How does a small helical protein hold on to a surface that is partly charged and partly oily? The site in question, on a DUF3786 domain-containing protein from Bacillota, set arginines and lysines beside aromatic rings and an acidic loop. Every structure here was computed, and every verdict on binding came from a prediction, with nothing measured.

The target: MIPEYAKNSKEDIPFGQYMEQYQQMDPMECASRTGLPFDEETQCFRMRMLQKEYLISWPELIVTRADAQDETYAVLAEETPAKILALRFLLHGVSSQSTGNFLTYREVPSGEVYFRQFSGRCLSRLAYGFGFKPEKLAAAFEQLGAKKLSHGDVSYELEIINNYFVRFILWTGDEEFPPSTQMLFSDNFPLSFTPEDMAVVGDISINTLKKM

The starting binder, 70 residues long: MREIAEEIVERIANGEDAEAIARFLEELVEENPDLSLKEAYELFGEVNDAYYESENDEELFEMLDEIINQ

Folding the sequences together gives this model.
Amino acid sequence: MIPEYAKNSKEDIPFGQYMEQYQQMDPMECASRTGLPFDEETQCFRMRMLQKEYLISWPELIVTRADAQDETYAVLAEETPAKILALRFLLHGVSSQSTGNFLTYREVPSGEVYFRQFSGRCLSRLAYGFGFKPEKLAAAFEQLGAKKLSHGDVSYELEIINNYFVRFILWTGDEEFPPSTQMLFSDNFPLSFTPEDMAVVGDISINTLKKM
Amino acid sequence: MREIAEEIVERIANGEDAEAIARFLEELVEENPDLSLKEAYELFGEVNDAYYESENDEELFEMLDEIINQ
């Protein structure tokens, strides 16, 4: 039975459950497992998300931008799905380095089961949202400080959370052909992220890019 | 224009793949000489974006109204 991809959000229930676990965890064990710095005096983790650095308090989950002068969209402070992704990483994620190889969503374990939703939710949304305005997409990635690549019409590599990277590739559309995109995940992604987490990565990335 | 946007939503919600939706958009353009394929793709992009951004049907309908009424 394929999971329901209903329009209605289920975020309130999962968020509360993750917050209970977060409040009860050992922050020093978390820091060791994830590789994230934890400052015992301030009780804050330091985490990067979408190229930007955040301070995350334990046990309250108060999120602030590490650079107070950065006025760009603060996705981790603004979006519950980003907070859930961060919480899941703090609870279950691991420090890991990619081998330098990248995977499609379908190549990730169980990725095929969820691909239809990922395709509409992430690939099509990105393709049709930017496919006729590639300069807007490029400018958004540059403002995030993403690494420019040479694939397709627009391509960039974005750090999602510390040492986990996604490559975004756009081929623009024209009068004959629709635009298309690809998202490639660094090969360490399955160590800390499920296919559903990877769809959330797409969601928060697209939302951030649209607000830049 | 509202009927077109609502049909796009219905197709997304029913799990139609991108190929099926692309065929629908191509037919739409053939039936509407003042609508280009690029404009049809842009409409699909706006509606698809609204579908996945909205948290409930009420918000989705509000976003569709904005798309239609510009």

The binder met the site mainly through its third helix. Each new design was built on the best design so far and compared with it, and only substitutions that improved on it were carried forward.

## Design 1

We begin with methionine in place of the binder's Phe44, which lay against target Tyr128, and glutamine in place of Glu55, which grazed target residues 7 to 9. The pair was a predicted setback. No reliable binding arrangement emerged, perhaps because ring-against-ring packing was lost.

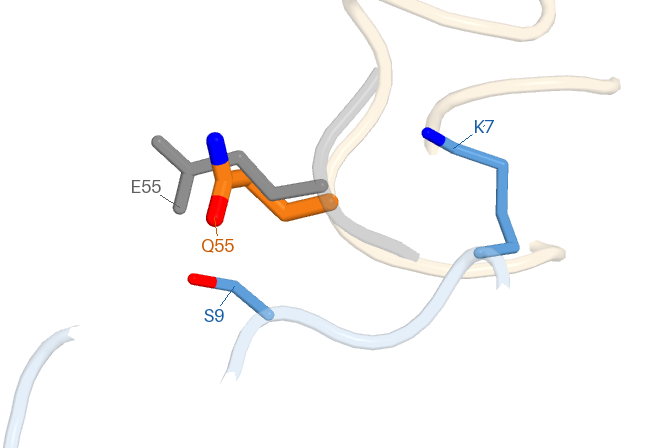
Glutamine in place of Glu55, laid onto the earlier pose near target Lys7 and Ser9, with the old side chain gray, the new one orange and target residues blue. Only one of the repeated predictions is pictured each time, with dashes for its possible hydrogen bonds; the discussion ignores those that don't recur across predictions.

## Design 2

Next came tryptophan in place of Glu42, which touched target Phe132, and leucine in place of Phe44, the partner of target Tyr128. Predicted binding was sharply reduced. The complex could not be placed with confidence; tryptophan may have been too bulky, or leucine a poor stand-in for the ring.

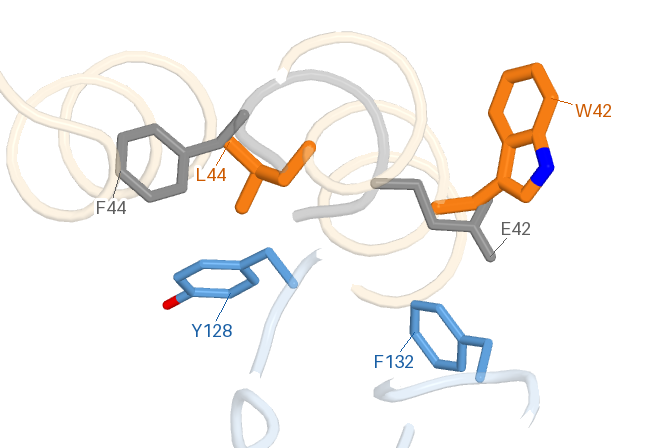
Leucine in place of Phe44 and tryptophan in place of Glu42, with target Tyr128 and Phe132.

## Design 3

This design had alanine in place of Ser54, which made a backbone hydrogen bond with target Lys7, and aspartate in place of Glu59, which had no lasting contact. The modelled grip neither tightened nor loosened appreciably. Neither new residue held the target, and binder Tyr41 lost touch with target Phe177, so those contacts seemed dispensable.

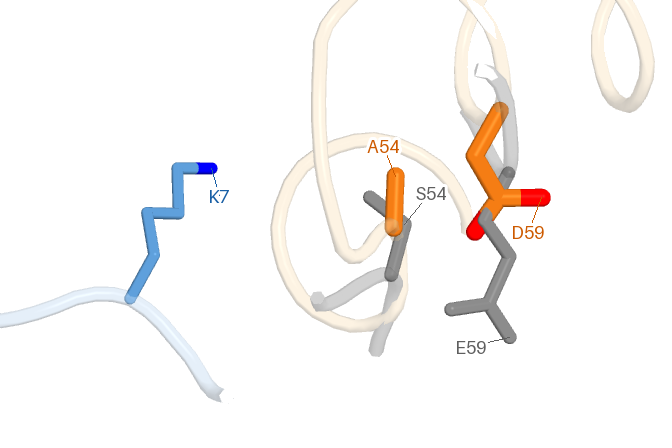
Alanine in place of Ser54 and aspartate in place of Glu59, with target Lys7.

## Design 4

Binder Asp49 and Glu53 both formed salt bridges with target Arg125 and Lys210. With tyrosine in place of Asp49 and tryptophan in place of Glu53, the binder was expected to bind far worse. Its position became uncertain, probably because neutral rings could not balance two positive charges.

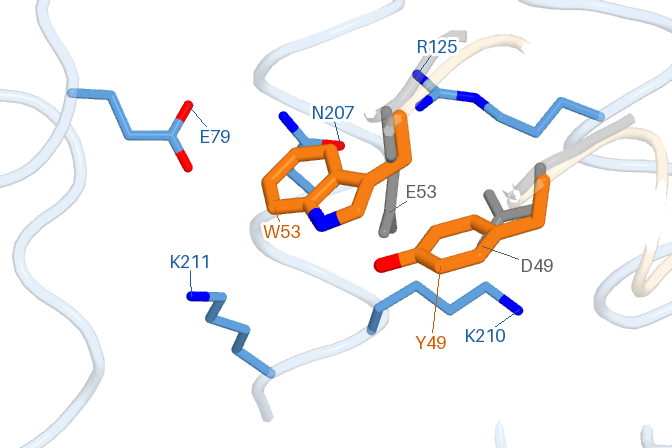
Tryptophan in place of Glu53 and tyrosine in place of Asp49, with target residues including Arg125 and Lys210.

## Design 5

Here we had valine in place of Phe44, beside target Tyr128, and asparagine in place of Glu53, which paired with target Arg125 and Lys210. The variant was predicted to associate less readily. It found no convincing pose, and either the missing ring or the missing charge could have been responsible.

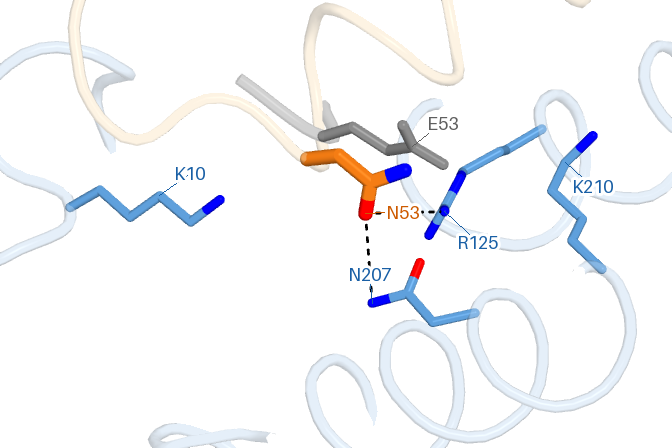
Asparagine in place of Glu53, with target Lys10, Arg125, Asn207 and Lys210.

## Design 6

Two binder loops changed, with leucine in place of Gly15 and glycine in place of Ser54, residues that made backbone hydrogen bonds with target Arg116 and Lys7 respectively. The computed result was a decrease in binding. Both bonds vanished, and Gly54 only brushed target Lys10. Binder Ile21 gained target Tyr128, but Leu37 and Lys38 let go of target Glu176 and Phe132, suggesting a less favorable seating.

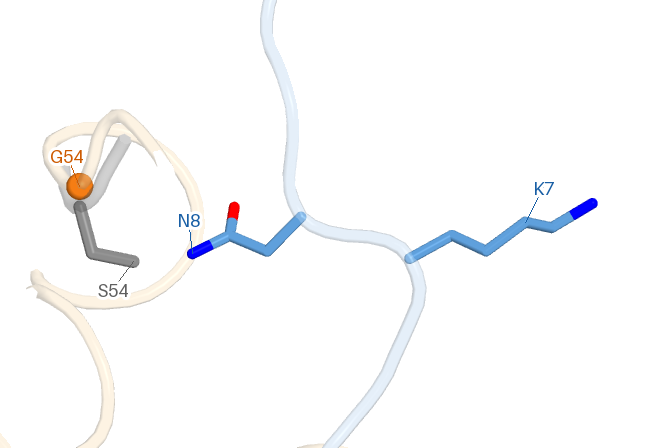
Glycine in place of Ser54, with target Lys7 and Asn8.

## Design 7

Now consider leucine in place of Asp49, the partner of target Arg125 and Lys210, with alanine in place of Tyr51, which rested on target Lys7. This was likely a major setback for binding. No dependable complex appeared, plausibly because a charge pair and a broad packing surface went together.

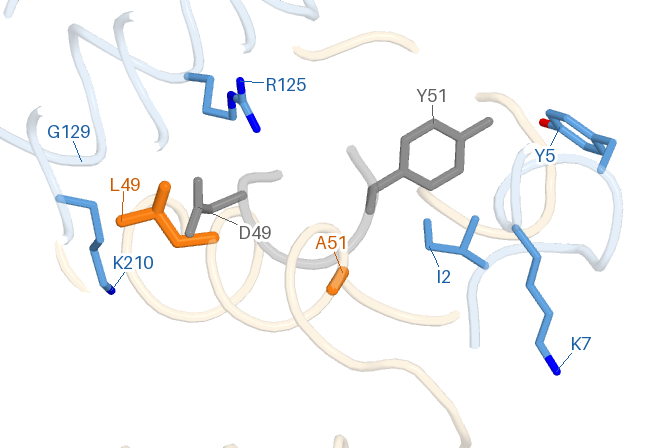
Leucine in place of Asp49 and alanine in place of Tyr51, with target residues including Lys7, Arg125 and Lys210.

## Design 8

We then had histidine in place of Gly15, at the backbone bond to target Arg116, and methionine in place of Glu42, against target Phe132. Predicted binding was enhanced, making this the best design so far. His15 kept the bond and added packing on target Gln117, Met42 lay on Phe132, and binder Lys38 reached target Glu175. A flexible, oily chain probably suited the ring better than an acid did, though histidine may have contributed as much.

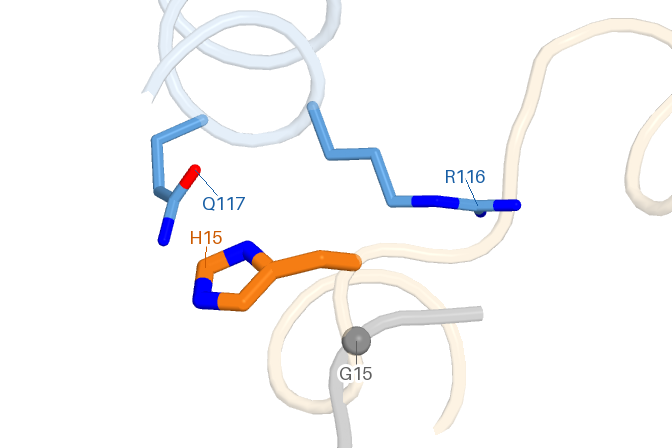
Histidine in place of Gly15, with target Arg116 and Gln117.

## Design 9

This one carried phenylalanine in place of Asn48, which hydrogen-bonded to the backbone of target Gly120, and proline in place of the salt-bridging Asp49. The modelled grip loosened greatly. No trustworthy pose remained. Both polar interactions were forfeited, and proline may also have distorted the helix.

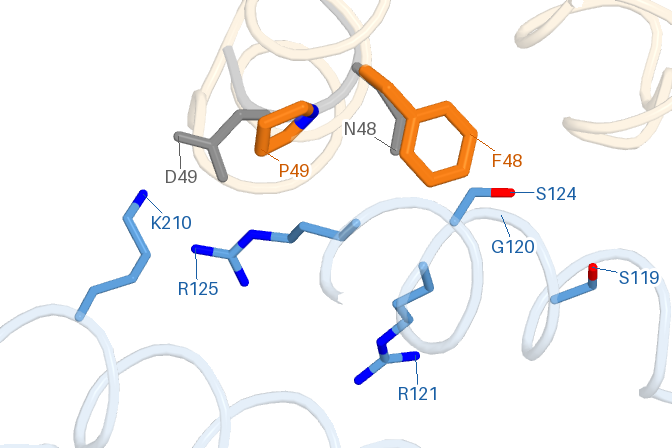
Phenylalanine in place of Asn48 and proline in place of Asp49, laid onto the earlier pose near target Gly120, Ser124, Arg125 and Lys210.

## Design 10

Take histidine in place of Lys38, which touched target Phe132 and Glu175, and glutamine in place of Asn48, bonded to target Gly120. With these, the binder was expected to bind better, and it became the best design so far. His38 retained only Phe132. Gln48 packed against target Ser124 and Arg125, hydrogen-bonding to the serine and to the arginine's backbone, while binder Tyr52 gained Arg125. The longer amide's reach may have helped, although it was never tested alone.

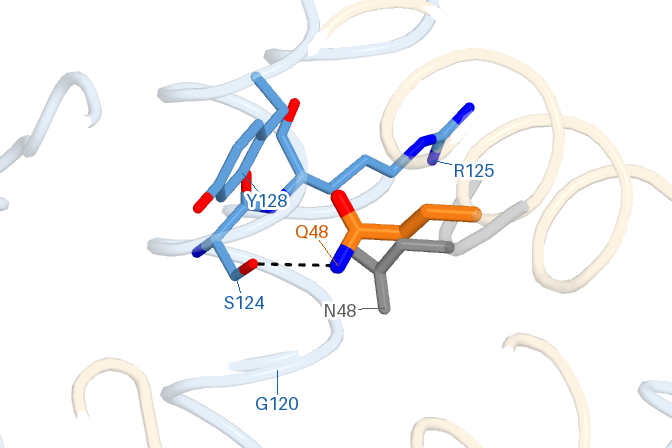
Glutamine in place of Asn48, with target Gly120, Ser124, Arg125 and Tyr128.

## Design 11

Next were isoleucine in place of Glu10, which lay on target Pro3, and arginine in place of Asp49, which faced target Arg125 and Lys210. The variant was predicted to associate far less readily. Its placement was unresolved, most likely because a positive charge now confronted two others.

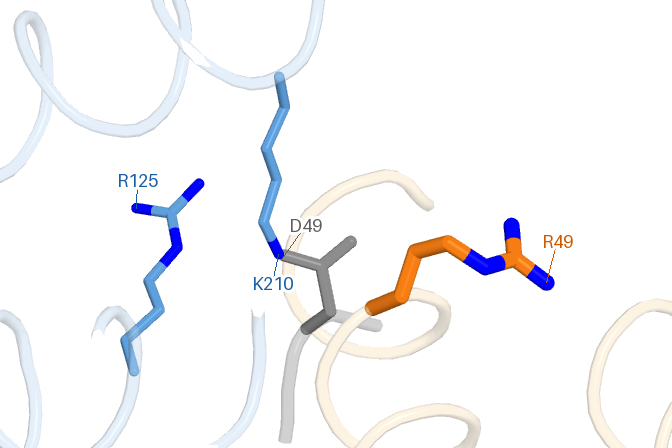
Arginine in place of Asp49, with target Arg125 and Lys210.

## Design 12

Away from the third helix came arginine in place of the binder's Glu7, which had no steady contact, and valine in place of Ala22, which just reached target Pro178. Computed binding increased, and this became the best design so far. Val22 packed on Pro178, and binder His38 gained target Glu175. Valine plausibly filled a small nonpolar gap; binder Arg7 made no lasting contact, so its share was unclear.

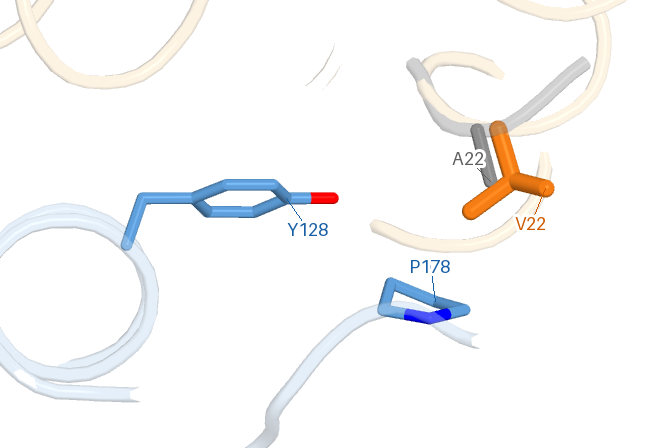
Valine in place of Ala22, with target Tyr128 and Pro178.

## Design 13

Here the substitutions were aspartate in place of Asn14, which grazed target Arg116, and tyrosine in place of Met42, which lay on target Phe132. The pair was a predicted step backward. Asp14 gained a backbone hydrogen bond with Arg116, but Tyr42 had no stable partner. Like tryptophan earlier, a large ring may have fitted poorly there.

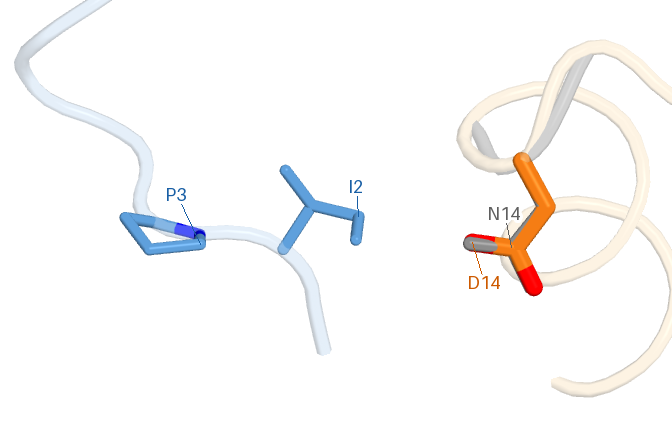
Aspartate in place of Asn14, with target Ile2 and Pro3.

## Design 14

This design had arginine in place of Glu16, at the fringe of target Arg116, and phenylalanine in place of Gln48, bonded to target Ser124 and Arg125. Modelled binding fell steeply. No credible arrangement was found. Phenylalanine could not supply the amide's hydrogen bonds, and the two arginines may have repelled each other.

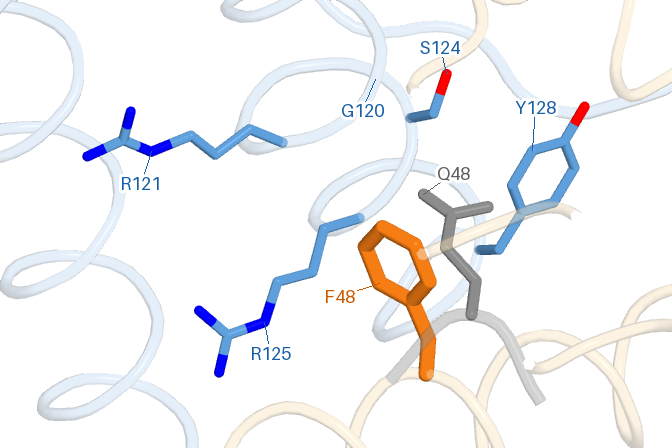
Phenylalanine in place of Gln48, with target residues including Ser124, Arg125 and Tyr128.

## Design 15

We turn to lysine in place of Leu37, which now only skimmed target Glu175 and Glu176, and glycine in place of Leu60, which skimmed target Lys7. The predicted hold on the target slackened greatly. Lys37 formed no salt bridge, Gly60 had no steady contact, the binder shifted, and its Tyr51 left Lys7. Such faint original contacts hardly explained the loss; the leucines may have supported the binder's own fold.

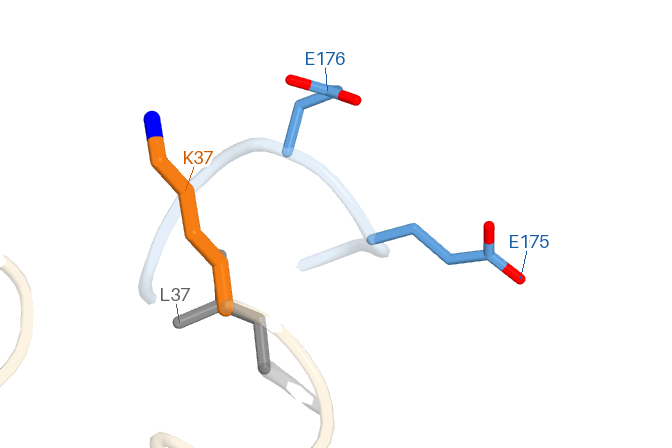
Lysine in place of Leu37, with target Glu175 and Glu176.

## Design 16

Binder Tyr52 covered target Gly120, Arg121 and Arg125 and bonded to the backbone of Arg121, while Glu55 brushed target Asn8. With lysine in place of Tyr52 and arginine in place of Glu55, the binder was expected to bind much worse. No firm pose emerged, probably because a packing ring had given way to positive charge beside target arginines.

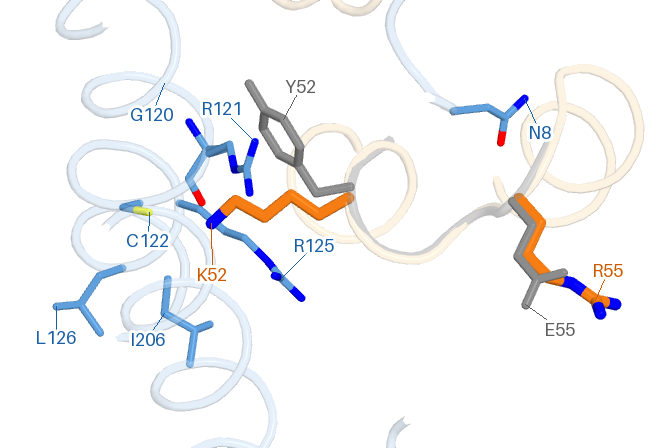
Lysine in place of Tyr52 and arginine in place of Glu55, laid onto the earlier pose near target Asn8, Gly120, Arg121 and Arg125.

## What the target asked for

The best overall was design 12, which carried Arg7, His15, Val22, His38, Met42 and Gln48. It was predicted to bind far better than the start, with a confidently modelled interface.

Its sequence: MREIAERIVERIANHEDAEAIVRFLEELVEENPDLSLHEAYMLFGEVQDAYYESENDEELFEMLDEIINQ

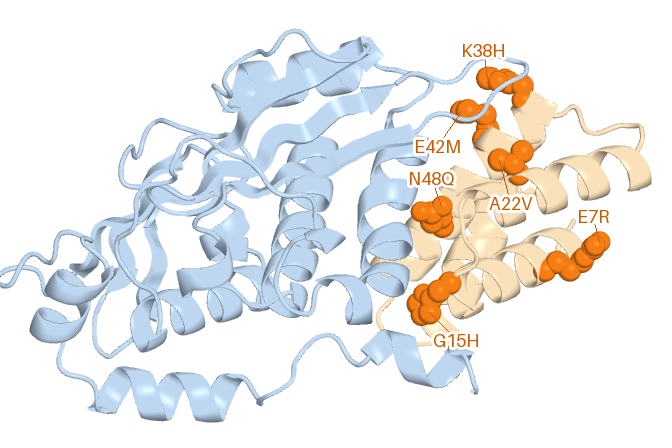
The final complex, with the target pale blue, the binder pale orange and side chains that differ from the start as orange spheres.

Since substitutions always came in pairs, the lessons about single positions were inferences. Most consistently, the predictions favored acids at binder positions 49 and 53, facing target Arg125 and Lys210. They also favored aromatic packing: binder Tyr41 across target Tyr128, Phe132, Phe177 and Pro178, Phe44 on target Tyr128, Tyr51 on target Lys7, and Tyr52 over target Gly120, Arg121 and Arg125.

Around that core, the preferred binder had glutamine at 48 to bond with target Ser124 and Arg125, methionine at 42 and histidine at 38 against target Phe132, valine at 22 on target Pro178, and histidine at 15 beside target Arg116 and Gln117. The predictions argued against removing either acid, putting positive charge at 49 or 52, replacing the ring at 44, introducing large rings at 42 or 48, and giving up the leucines at 37 and 60 together.